Substitutions in a nanobody directed at a Holdemania DUF1492 domain-containing protein

The most distinctive residue of the target site was a helical lysine, which the starting nanobody approached with both its CDR1 and CDR3 loops. The target was a DUF1492 domain-containing protein from Holdemania, possibly a single domain of it. All structures, and all gains and losses of binding reported here, were computational estimates rather than measurements.

Target sequence: MNKPLKCREQEGVIRYLTQCYRKSCQRLKLHRFLTPEKKQEHKDQQQCDELTVALYESALEAMPETYREIIVREFLDESADGWFYNYYTKSTFYRLRQRAIHEFMDCLNV

Starting nanobody sequence: EVQLVESGGGLVQAGGSLRLSCVASGITLDFPYMAWYRQPPGNERDWVATIGTAFTSYADSVKGRFTVSRDNAKNTLYLQMNSLEPEDTATYYCWDFGTQIWGQGTLVTVSS

The predicted pose of the binder on its target:
């Protein structure tokens, strides 16, 4: 990716990466209960999953805390739609959400 | 079979402390991402805290009072709750992001 992505493209990318992150988390949590033969069979997948987790979490760790909470609630957690109305007006929230997505994408571009 | 079992809930006076535990089986807690949620009586389940491999994050309402941690040797997730307030009264659940599995919950009641 040599050019900055547009906001709509960035949202699609973060949703895809979050799905990959969830699947990697799932596989890693179950891997330790596989037989030795299955562990060897999936060794390359385990290494890819460890890298996926590390990259995703490094981006979250590098973010300002306010933006991190927005990413967590919007993409990772099981929050109800409209959770933000207790904290923000709609227009303020969607502006901050765009900034949070941009910050997440900037952290990954390193 | 993947299971999460919470414990440590109970009745406590305002200002008090409790530590909740969530024991996992069928998955390991070495790898991220686990979260605590709570459901106050008559309300929706709401996010409390998250622990990943290298980060933690907290809802504003609990920052400075609650601490999430993990003991990998015991395959257990903890929520240390200090300076409890009546508004913290809820059933507390642990949740595993990767498997999307919920625990059964443990009730915390904070009296004034």
């Amino acid at each position: 990716m040599n050019k900055p992505l547009k906001c709509r493209e960035q949202e699609g990318v973060i949703r895809y990466l979050t799905q990959c992150y969830r699947k990697s988390c799932q596989r890693l949590k179950l891997h330790r209960f596989l037989t030795p033969e299955k562990k060897q069979e999936h060794k390359d997948q385990q290494q890819c999953d460890e890298l996926t987790v590390a990259l995703y979490e490094s981006a979250l760790e590098a973010m300002p805390e306010t933006y991190r909470e927005i990413i967590v609630r919007e993409f990772l957690d099981e929050s109800a739609d409209g959770w933000f109305y207790n904290y923000y007006t709609k227009s303020t929230f969607y502006r901050l959400r765009q900034r949070a997505i941009h910050e997440f994408m900037d952290c990954l571009n390193v | 079979e993947v299971q999460l079992v919470e414990s440590g809930g109970g009745l406590v006076q305002a200002g008090g402390s409790l530590r909740l535990s969530c024991v996992a089986s069928g998955i390991t807690l070495d790898f991220p991402y686990m979260a605590w949620y709570r459901q106050p009586p008559g309300n929706e389940r709401d996010w409390v805290a998250t622990i990943g491999t290298a980060f933690t994050s907290y809802a504003d309402s609990v920052k400075g009072r609650f601490t999430v941690s993990r003991d990998n040797a015991k395959n257990t997730l903890y929520l240390q709750m200090n300076s409890l307030e009546p508004e913290d009264t809820a059933t507390y659940y642990c949740w595993d992001f990767g498997t999307q599995i919920w625990g059964q919950g443990t009730l915390v009641t904070v009296s004034s």

Residues were numbered sequentially along each chain, without an antibody numbering scheme. The lysine, target Lys29, lay on a helix with Tyr21, Arg22, Cys25, Leu28 and Arg32. CDR2 met a second target helix at Glu57 and Leu60, while the binder framework covered target residues from Glu65 to the loop bearing Asp77 and Glu78. Each design was made from, and compared with, the best design so far, termed the parent. All substitutions were in the binder.

1. Consider p.Pro32Gln/p.Tyr33Ile, both in CDR1. Relative to the parent, predicted affinity was greatly lowered. Pro32 had rested against target Cys25 and Val53, with a backbone hydrogen bond to target Lys29, and Tyr33 had lain against target Tyr21 and Leu76. The variant could not be placed reliably on the target. A polar glutamine may have suited this largely nonpolar patch poorly, but its effect could not be separated from that of the isoleucine. The parent was retained.

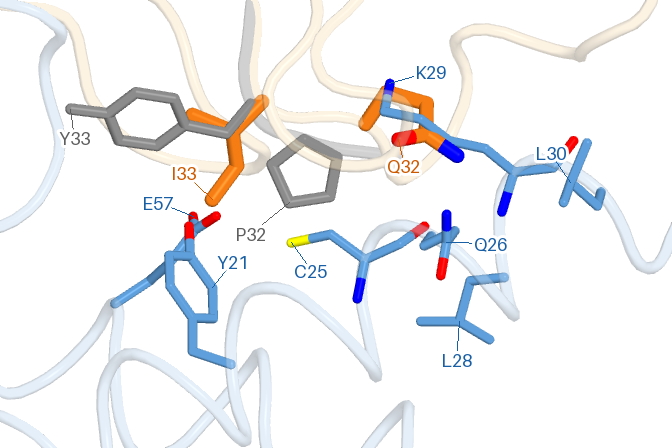
Substitutions p.Pro32Gln/p.Tyr33Ile laid onto the parent's pose near target Tyr21, Cys25 and Lys29, with old side chains gray, new ones orange and target residues blue. Throughout, dashed lines are the polar contacts of just the one model drawn; the text goes by what most predictions agree on, which may be fewer bonds.

2. For p.Thr28Gly/p.Pro32Ile/p.Gly98Ala/p.Gln100Arg, spanning CDR1 and CDR3, computed affinity improved over the parent. Ile32 packed against target Cys25 and Lys29. Where Gly98 had offered only a backbone hydrogen bond to target Arg22, Ala98 nestled against target Cys25, Gln26 and Lys29 and bonded to Gln26 through its backbone. Gly28 gave up the threonine's packing but kept a backbone bond to target Lys29, and Arg100 brought a like charge near target Arg22. Added nonpolar contact around the cysteine plausibly outweighed these costs, although no substitution was tested alone. This design became the parent.

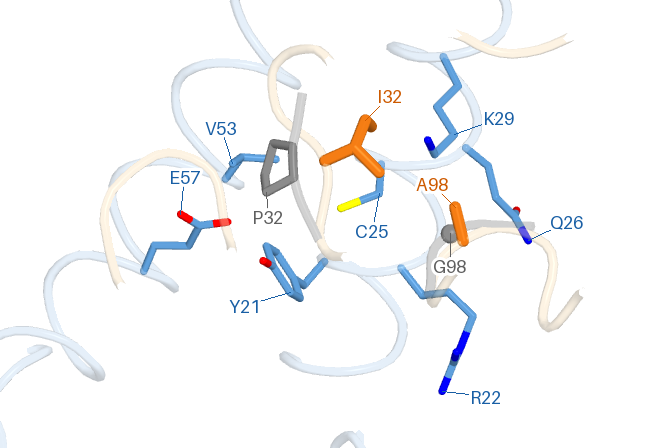
Substitutions p.Pro32Ile/p.Gly98Ala beside target Cys25, Gln26 and Lys29.

3. The pair p.Ile32Phe/p.Arg100Lys, in CDR1 and CDR3, seemed to hurt predicted binding. Phe32 kept the isoleucine's partners and also reached target Leu28, while Lys100 packed against target Arg22 without relieving the charge repulsion. Nearby, binder Phe97 lost its contact with target Cys25 and its backbone bond to target Arg22. The larger ring at position 32 may have crowded CDR3 away from the helix. Neither substitution was kept.

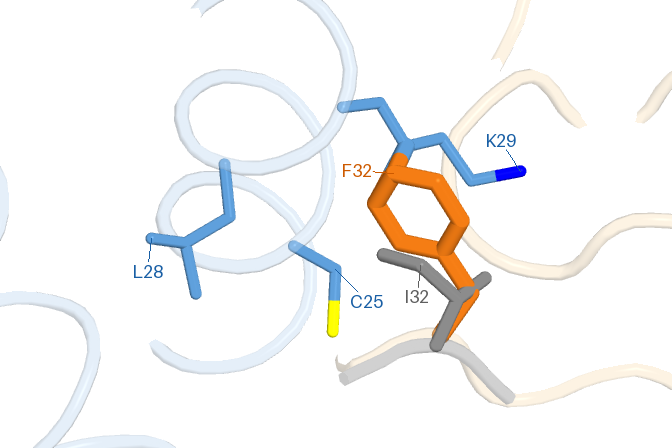
Substitution p.Ile32Phe beside target Cys25, Leu28 and Lys29.

4. Following p.Leu29Ser/p.Gly52Leu, in CDR1 and CDR2, the complex showed severely impaired binding in the model. Leu29 had only grazed target Lys29 and Arg32, and Gly52 had only grazed target Glu57, yet no dependable pose remained. Such faint contacts did not explain the result. Glycine takes little room and permits unusual backbone angles, so a leucine may have distorted CDR2 or collided with the helix. The parent stood.

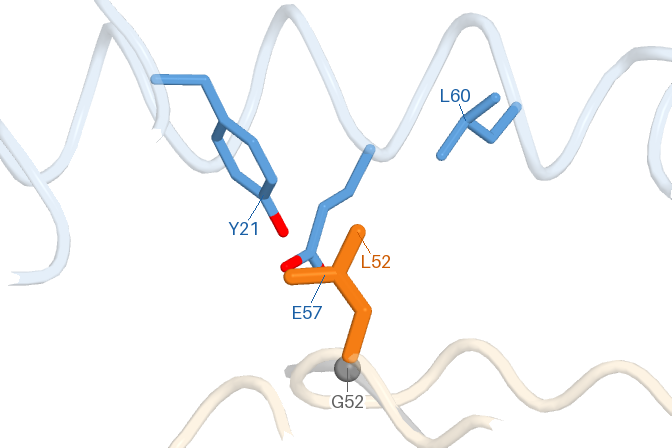
Substitution p.Gly52Leu laid onto the parent's pose near target Tyr21, Glu57 and Leu60.

5. With p.Gly28Thr/p.Phe97Ile, in CDR1 and CDR3, predicted binding worsened. The restored Thr28 lacked the glycine's backbone hydrogen bond to target Lys29 and merely brushed target Arg32 and Phe33. Ile97 still packed against target Tyr21, Arg22 and Leu76, but lost the contact with Cys25 and the backbone bond to Arg22. Both loops thus gave up main-chain bonds to the same helix, a possible cause of the decline. The pair was discarded.

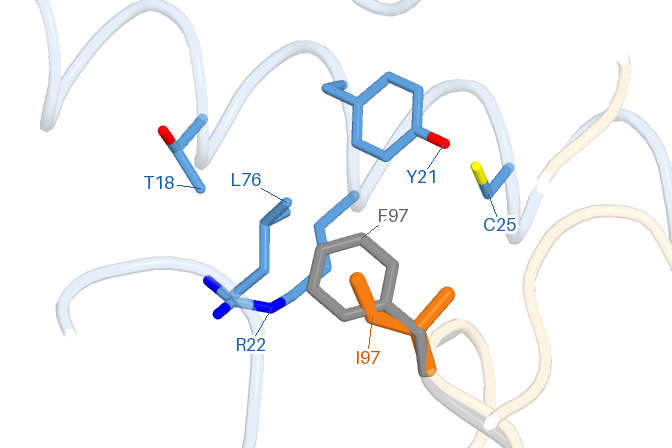
Substitution p.Phe97Ile among target Tyr21, Arg22, Cys25 and Leu76.

6. Consider p.Asp96Glu/p.Arg100His, both in CDR3. Modelled affinity was lowered relative to the parent. Asp96 had formed a salt bridge with target Lys29, whereas Glu96, with the same charge and one more methylene, made no lasting contact. His100 replaced the repulsion from target Arg22 with hydrogen bonds to target Arg22 and Glu78, and binder Phe97 slipped off target Cys25. The new bonds apparently did not make up for the losses, and the salt bridge seemed to depend on side-chain length as well as charge. The parent was unchanged.

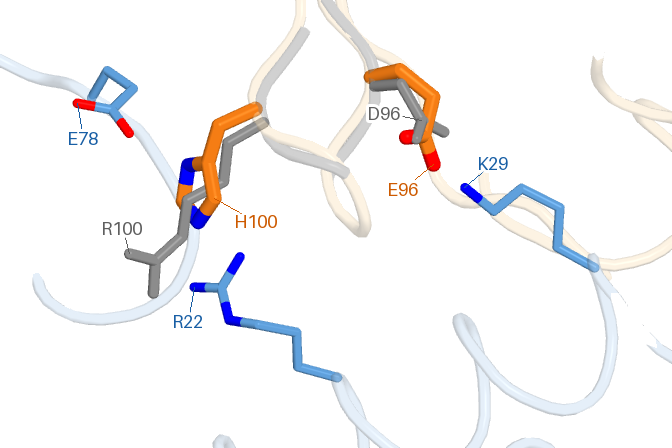
Substitutions p.Asp96Glu/p.Arg100His near target Arg22, Lys29 and Glu78.

7. For p.Tyr33Phe/p.Gly52Lys, in CDR1 and CDR2, computed affinity declined steeply, and no reliable complex was obtained. Phenylalanine lacked the hydroxyl with which Tyr33 had bonded to target Asp77, although it preserved the ring. Lysine might have been expected to complement target Glu57, but this was the second large side chain at position 52 to accompany a loss of the pose. Limited room or loop geometry at Gly52 was therefore a reasonable, unproven explanation. The design was set aside.

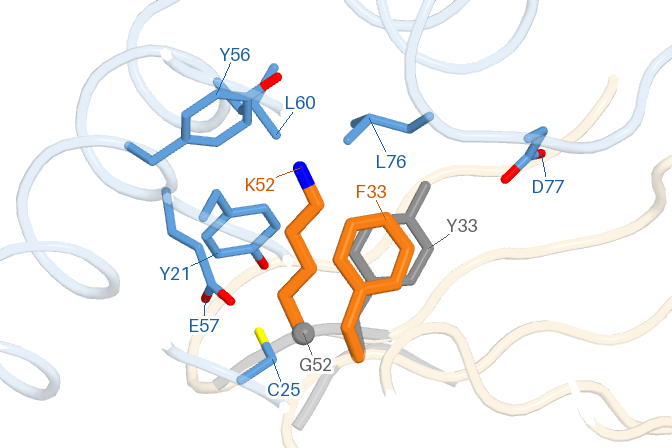
Substitutions p.Tyr33Phe/p.Gly52Lys laid onto the parent's pose near target Tyr21, Glu57, Leu76 and Asp77.

8. The combination p.Tyr33Arg/p.Tyr58His, in CDR1 and CDR2, appeared to hurt predicted binding badly. Arg33 kept the tyrosine's contact with target Leu76 but not those with Tyr21 or Asp77. Position 58 remained marginal, brushing target Glu65 instead of Glu69. Binder Ile32 left target Cys25 and binder Trp47 left target Val72 and Asp77, despite new contacts at binder Phe31 and Phe55. A charged group in the nonpolar center may have unsettled the whole interface. The parent was retained.

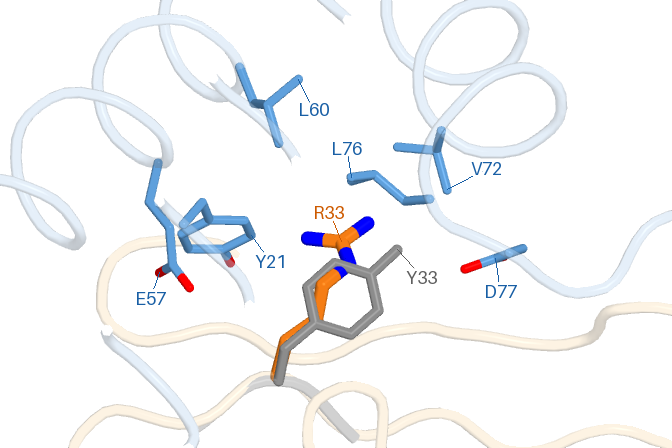
Substitution p.Tyr33Arg near target Tyr21, Leu76 and Asp77.

9. Following p.Tyr33Leu/p.Phe97Gly, in CDR1 and CDR3, the complex showed improved binding in the model. Leu33 packed against target Tyr21, giving up the tyrosine's contacts with Leu76 and Asp77. Gly97 shed all of the phenylalanine's packing but kept the backbone bond to target Arg22. Elsewhere, binder Phe55 reached target Glu61, binder Thr56 formed a backbone bond to target Arg68, and binder Thr99 met target Lys29. Removing two bulky rings together may have let the loops settle closer. Neither ring was indispensable, and this design became the parent.

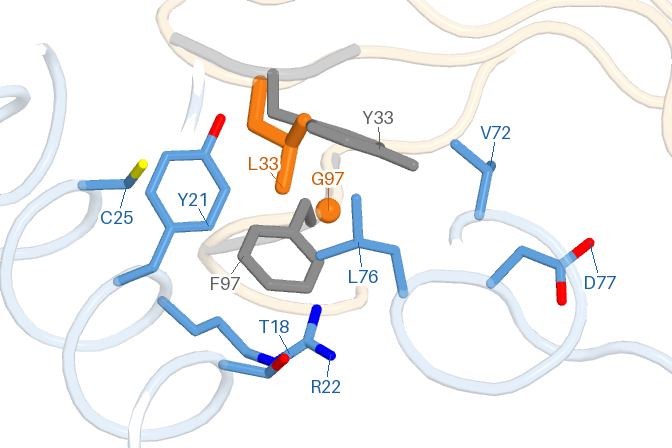
Substitutions p.Tyr33Leu/p.Phe97Gly near target Tyr21, Arg22, Cys25 and Leu76.

10. With p.Ile27Leu/p.Ile32Pro, both in CDR1, predicted binding worsened. Leu27 gained a contact with target Lys29 that Ile27 had lacked. However, the restored Pro32 touched only target Cys25, whereas Ile32 had also covered Leu28 and Lys29. Backbone bonds from binder Asp30 to target Lys29 and from binder Thr56 to target Arg68 disappeared, as did the packing of binder Thr99. The result was consistent with isoleucine fitting this helix face better than the short, rigid proline. Both isoleucines were kept.

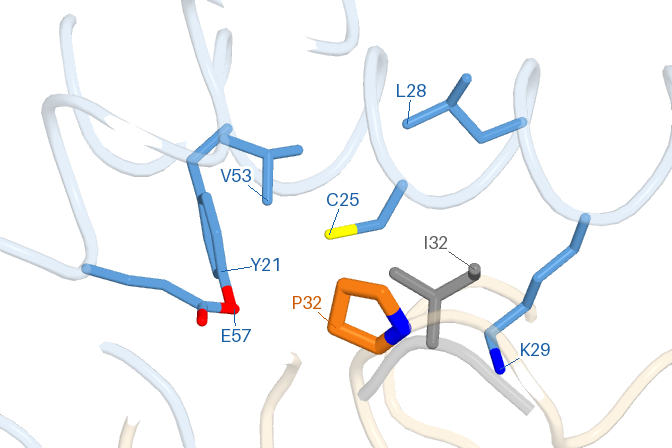
Substitution p.Ile32Pro beside target Cys25, Leu28 and Lys29.

11. Consider p.Phe31Arg/p.Trp95Tyr, in CDR1 and CDR3. Expected affinity fell below that of the parent. Phe31 had been only loosely in touch with target Lys29, and Arg31 found no stable partner. Trp95 had lain across target Asp77 and Glu78, while the smaller Tyr95 contacted only Glu78, albeit with a hydrogen bond. The backbone bonds of binder Asp30 and Thr56 were again lost. Reduced coverage of the target loop, or a positive charge near a basic helix, could have been responsible. The parent stood.

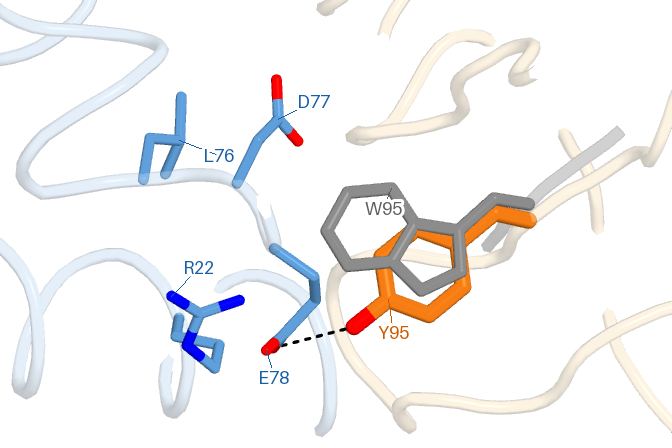
Substitution p.Trp95Tyr beside target Asp77 and Glu78.

12. For p.Leu29Gln/p.Thr50Ile/p.Thr53Leu/p.Asp96Gly, involving all three CDRs, computed affinity declined sharply, and the binder had no credible placement. In the parent, Leu29 had packed against target Lys29, Thr50 had skimmed target Val72, Thr53 had bonded to target Glu57 through both backbone and side chain, and Asp96 had paired with target Lys29. Leu53 and Gly96 removed the hydroxyl and the charge serving two separate helices, a likely cost, though the four effects could not be separated. None was carried forward.

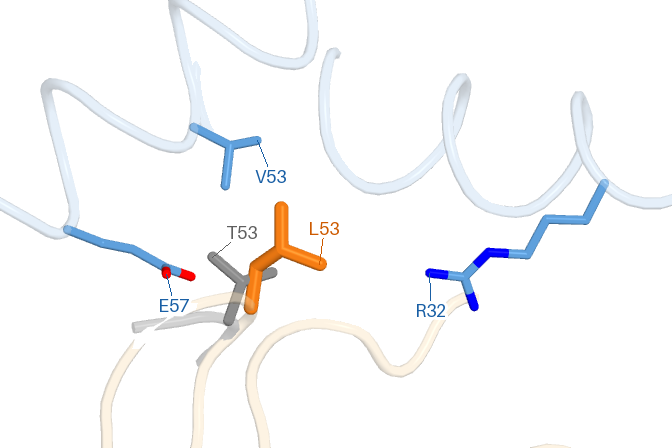
Substitution p.Thr53Leu near target Val53 and Glu57.

13. The pair p.Gly28Ser/p.Phe55Ser, in CDR1 and CDR2, seemed very harmful to predicted binding and left no trustworthy pose. Gly28 had been only lightly in contact with target Phe33, whereas Phe55 had lain against target Glu57, Leu60 and Glu61. A small polar serine could hardly cover that leucine and the aliphatic stems of the glutamates, which made position 55 the likelier cause. The parent was retained.

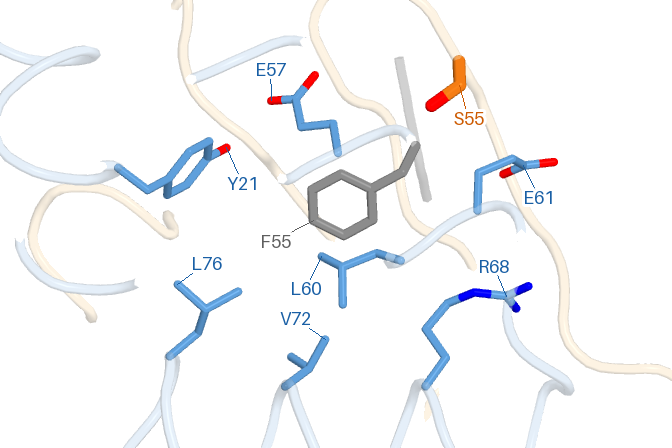
Substitution p.Phe55Ser near target Glu57, Leu60 and Glu61.

14. Following p.Phe55Leu/p.Gly97Ser, in CDR2 and CDR3, modelled binding was greatly impaired, and the pose was again unresolved. Leucine preserved the nonpolar character of Phe55 but not its broad, flat ring. Serine added a side chain where Gly97 had bonded to target Arg22 through its backbone. Hydrophobicity alone may have been insufficient at position 55, although an effect of Ser97 could not be excluded. The design was discarded.

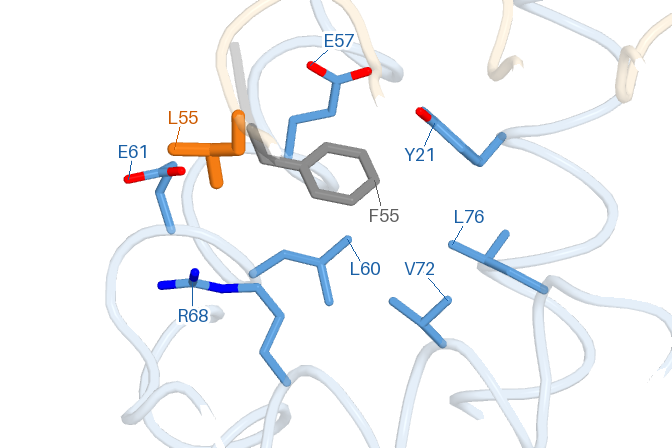
Substitution p.Phe55Leu laid onto the parent's pose near target Glu57, Leu60 and Glu61.

15. With p.Leu29Ser/p.Ala54Ser, in CDR1 and CDR2, predicted binding improved. Ser54 kept the alanine's backbone bond to target Glu57 and added a side-chain hydrogen bond, a natural match of hydroxyl to carboxylate. Ser29 gave up the leucine's packing against target Lys29, while binder Ile27 gained contact with target Phe33 and binder Arg100 ceased packing against target Arg22. The added bond was a plausible source of the gain. Tolerance of Ser29 also pointed to Leu52 as the problem in design 4, although the parents differed. This design became the parent.

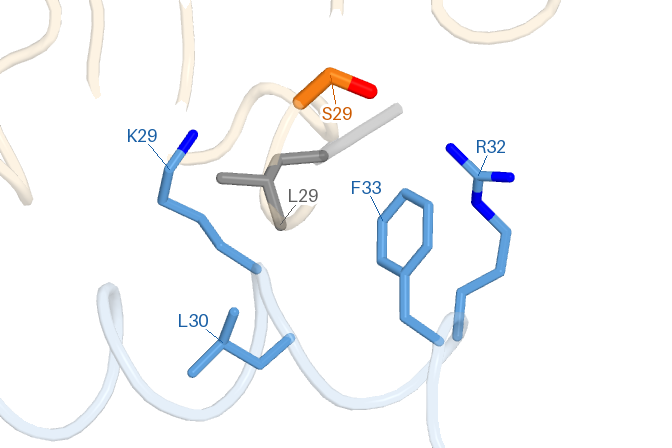
Substitution p.Leu29Ser near target Lys29, Arg32 and Phe33.

16. Consider p.Gly26Ala/p.Thr50Val/p.Thr53Ser/p.Phe55Asn, in CDR1 and CDR2. Predicted affinity was lowered by a wide margin, and the binder adopted a different pose. Thr50, previously hydrogen-bonded to target Asp77, became a valine against target Gly12 and Tyr16. Ser53 and Asn55 left the Glu57 helix for the neighborhood of target Tyr16, with Asn55 also meeting target Cys20 and Lys23. Ala26 lost the glycine's faint contact with target Phe33. Losing the ring at position 55 and the hydroxyl at position 50 may have released CDR2 from its site. The parent was retained.

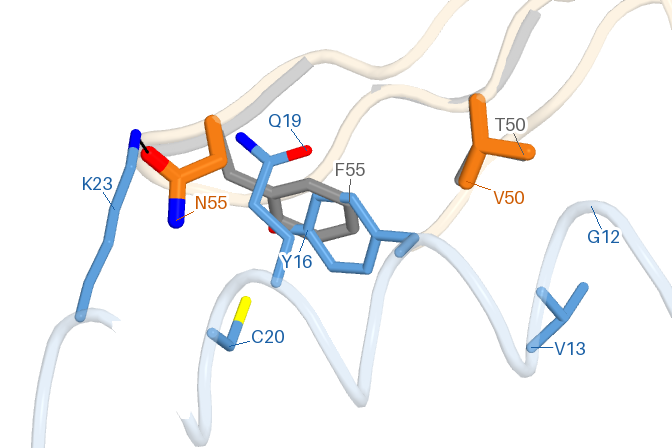
Substitutions p.Thr50Val/p.Phe55Asn, with the parent laid onto the new pose, near target Gly12, Tyr16, Cys20 and Lys23.

Design 15 was the best overall, with a confidently modelled interface and far better predicted binding than the starting nanobody. It carried p.Thr28Gly/p.Leu29Ser/p.Pro32Ile/p.Tyr33Leu/p.Ala54Ser/p.Phe97Gly/p.Gly98Ala/p.Gln100Arg.

Final nanobody sequence: EVQLVESGGGLVQAGGSLRLSCVASGIGSDFILMAWYRQPPGNERDWVATIGTSFTSYADSVKGRFTVSRDNAKNTLYLQMNSLEPEDTATYYCWDGATRIWGQGTLVTVSS

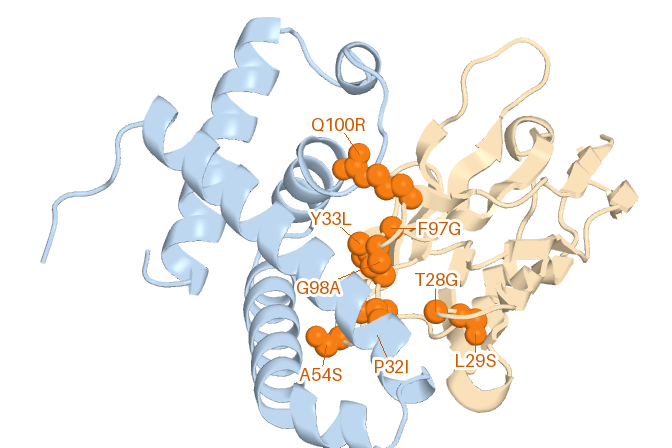
The whole final complex, with the target pale blue, the binder pale orange and side chains that differ from the start as orange spheres.

Because substitutions always came in groups, the preferences of this target remained inferences. Against the helix bearing target Tyr21, Cys25 and Lys29, the predictions favored compact nonpolar side chains, namely binder Ile32, Ala98 and Leu33, the last paired with Gly97. They also favored a short acid at binder position 96 for target Lys29, with binder Asp30 pairing with target Arg32 and backbone bonds from both CDR1 and CDR3.

Against the helix bearing target Glu57 and Leu60, the predictions favored glycine at binder position 52, hydroxyl side chains at 53 and 54, and phenylalanine at 55. Target Asp77 and Glu78 were served by the broad ring of binder Trp95, the hydroxyl of Thr50 and the charge of Arg100. Binder framework residues Tyr37, Asp46, Trp47, Lys63 and Trp102 completed the interface but were never varied. The predictions argued against bulk at binder position 52, smaller replacements for Phe55, lengthening or removing the acid at 96, and placing glutamine, arginine or an extra ring in the nonpolar center at 32 and 33.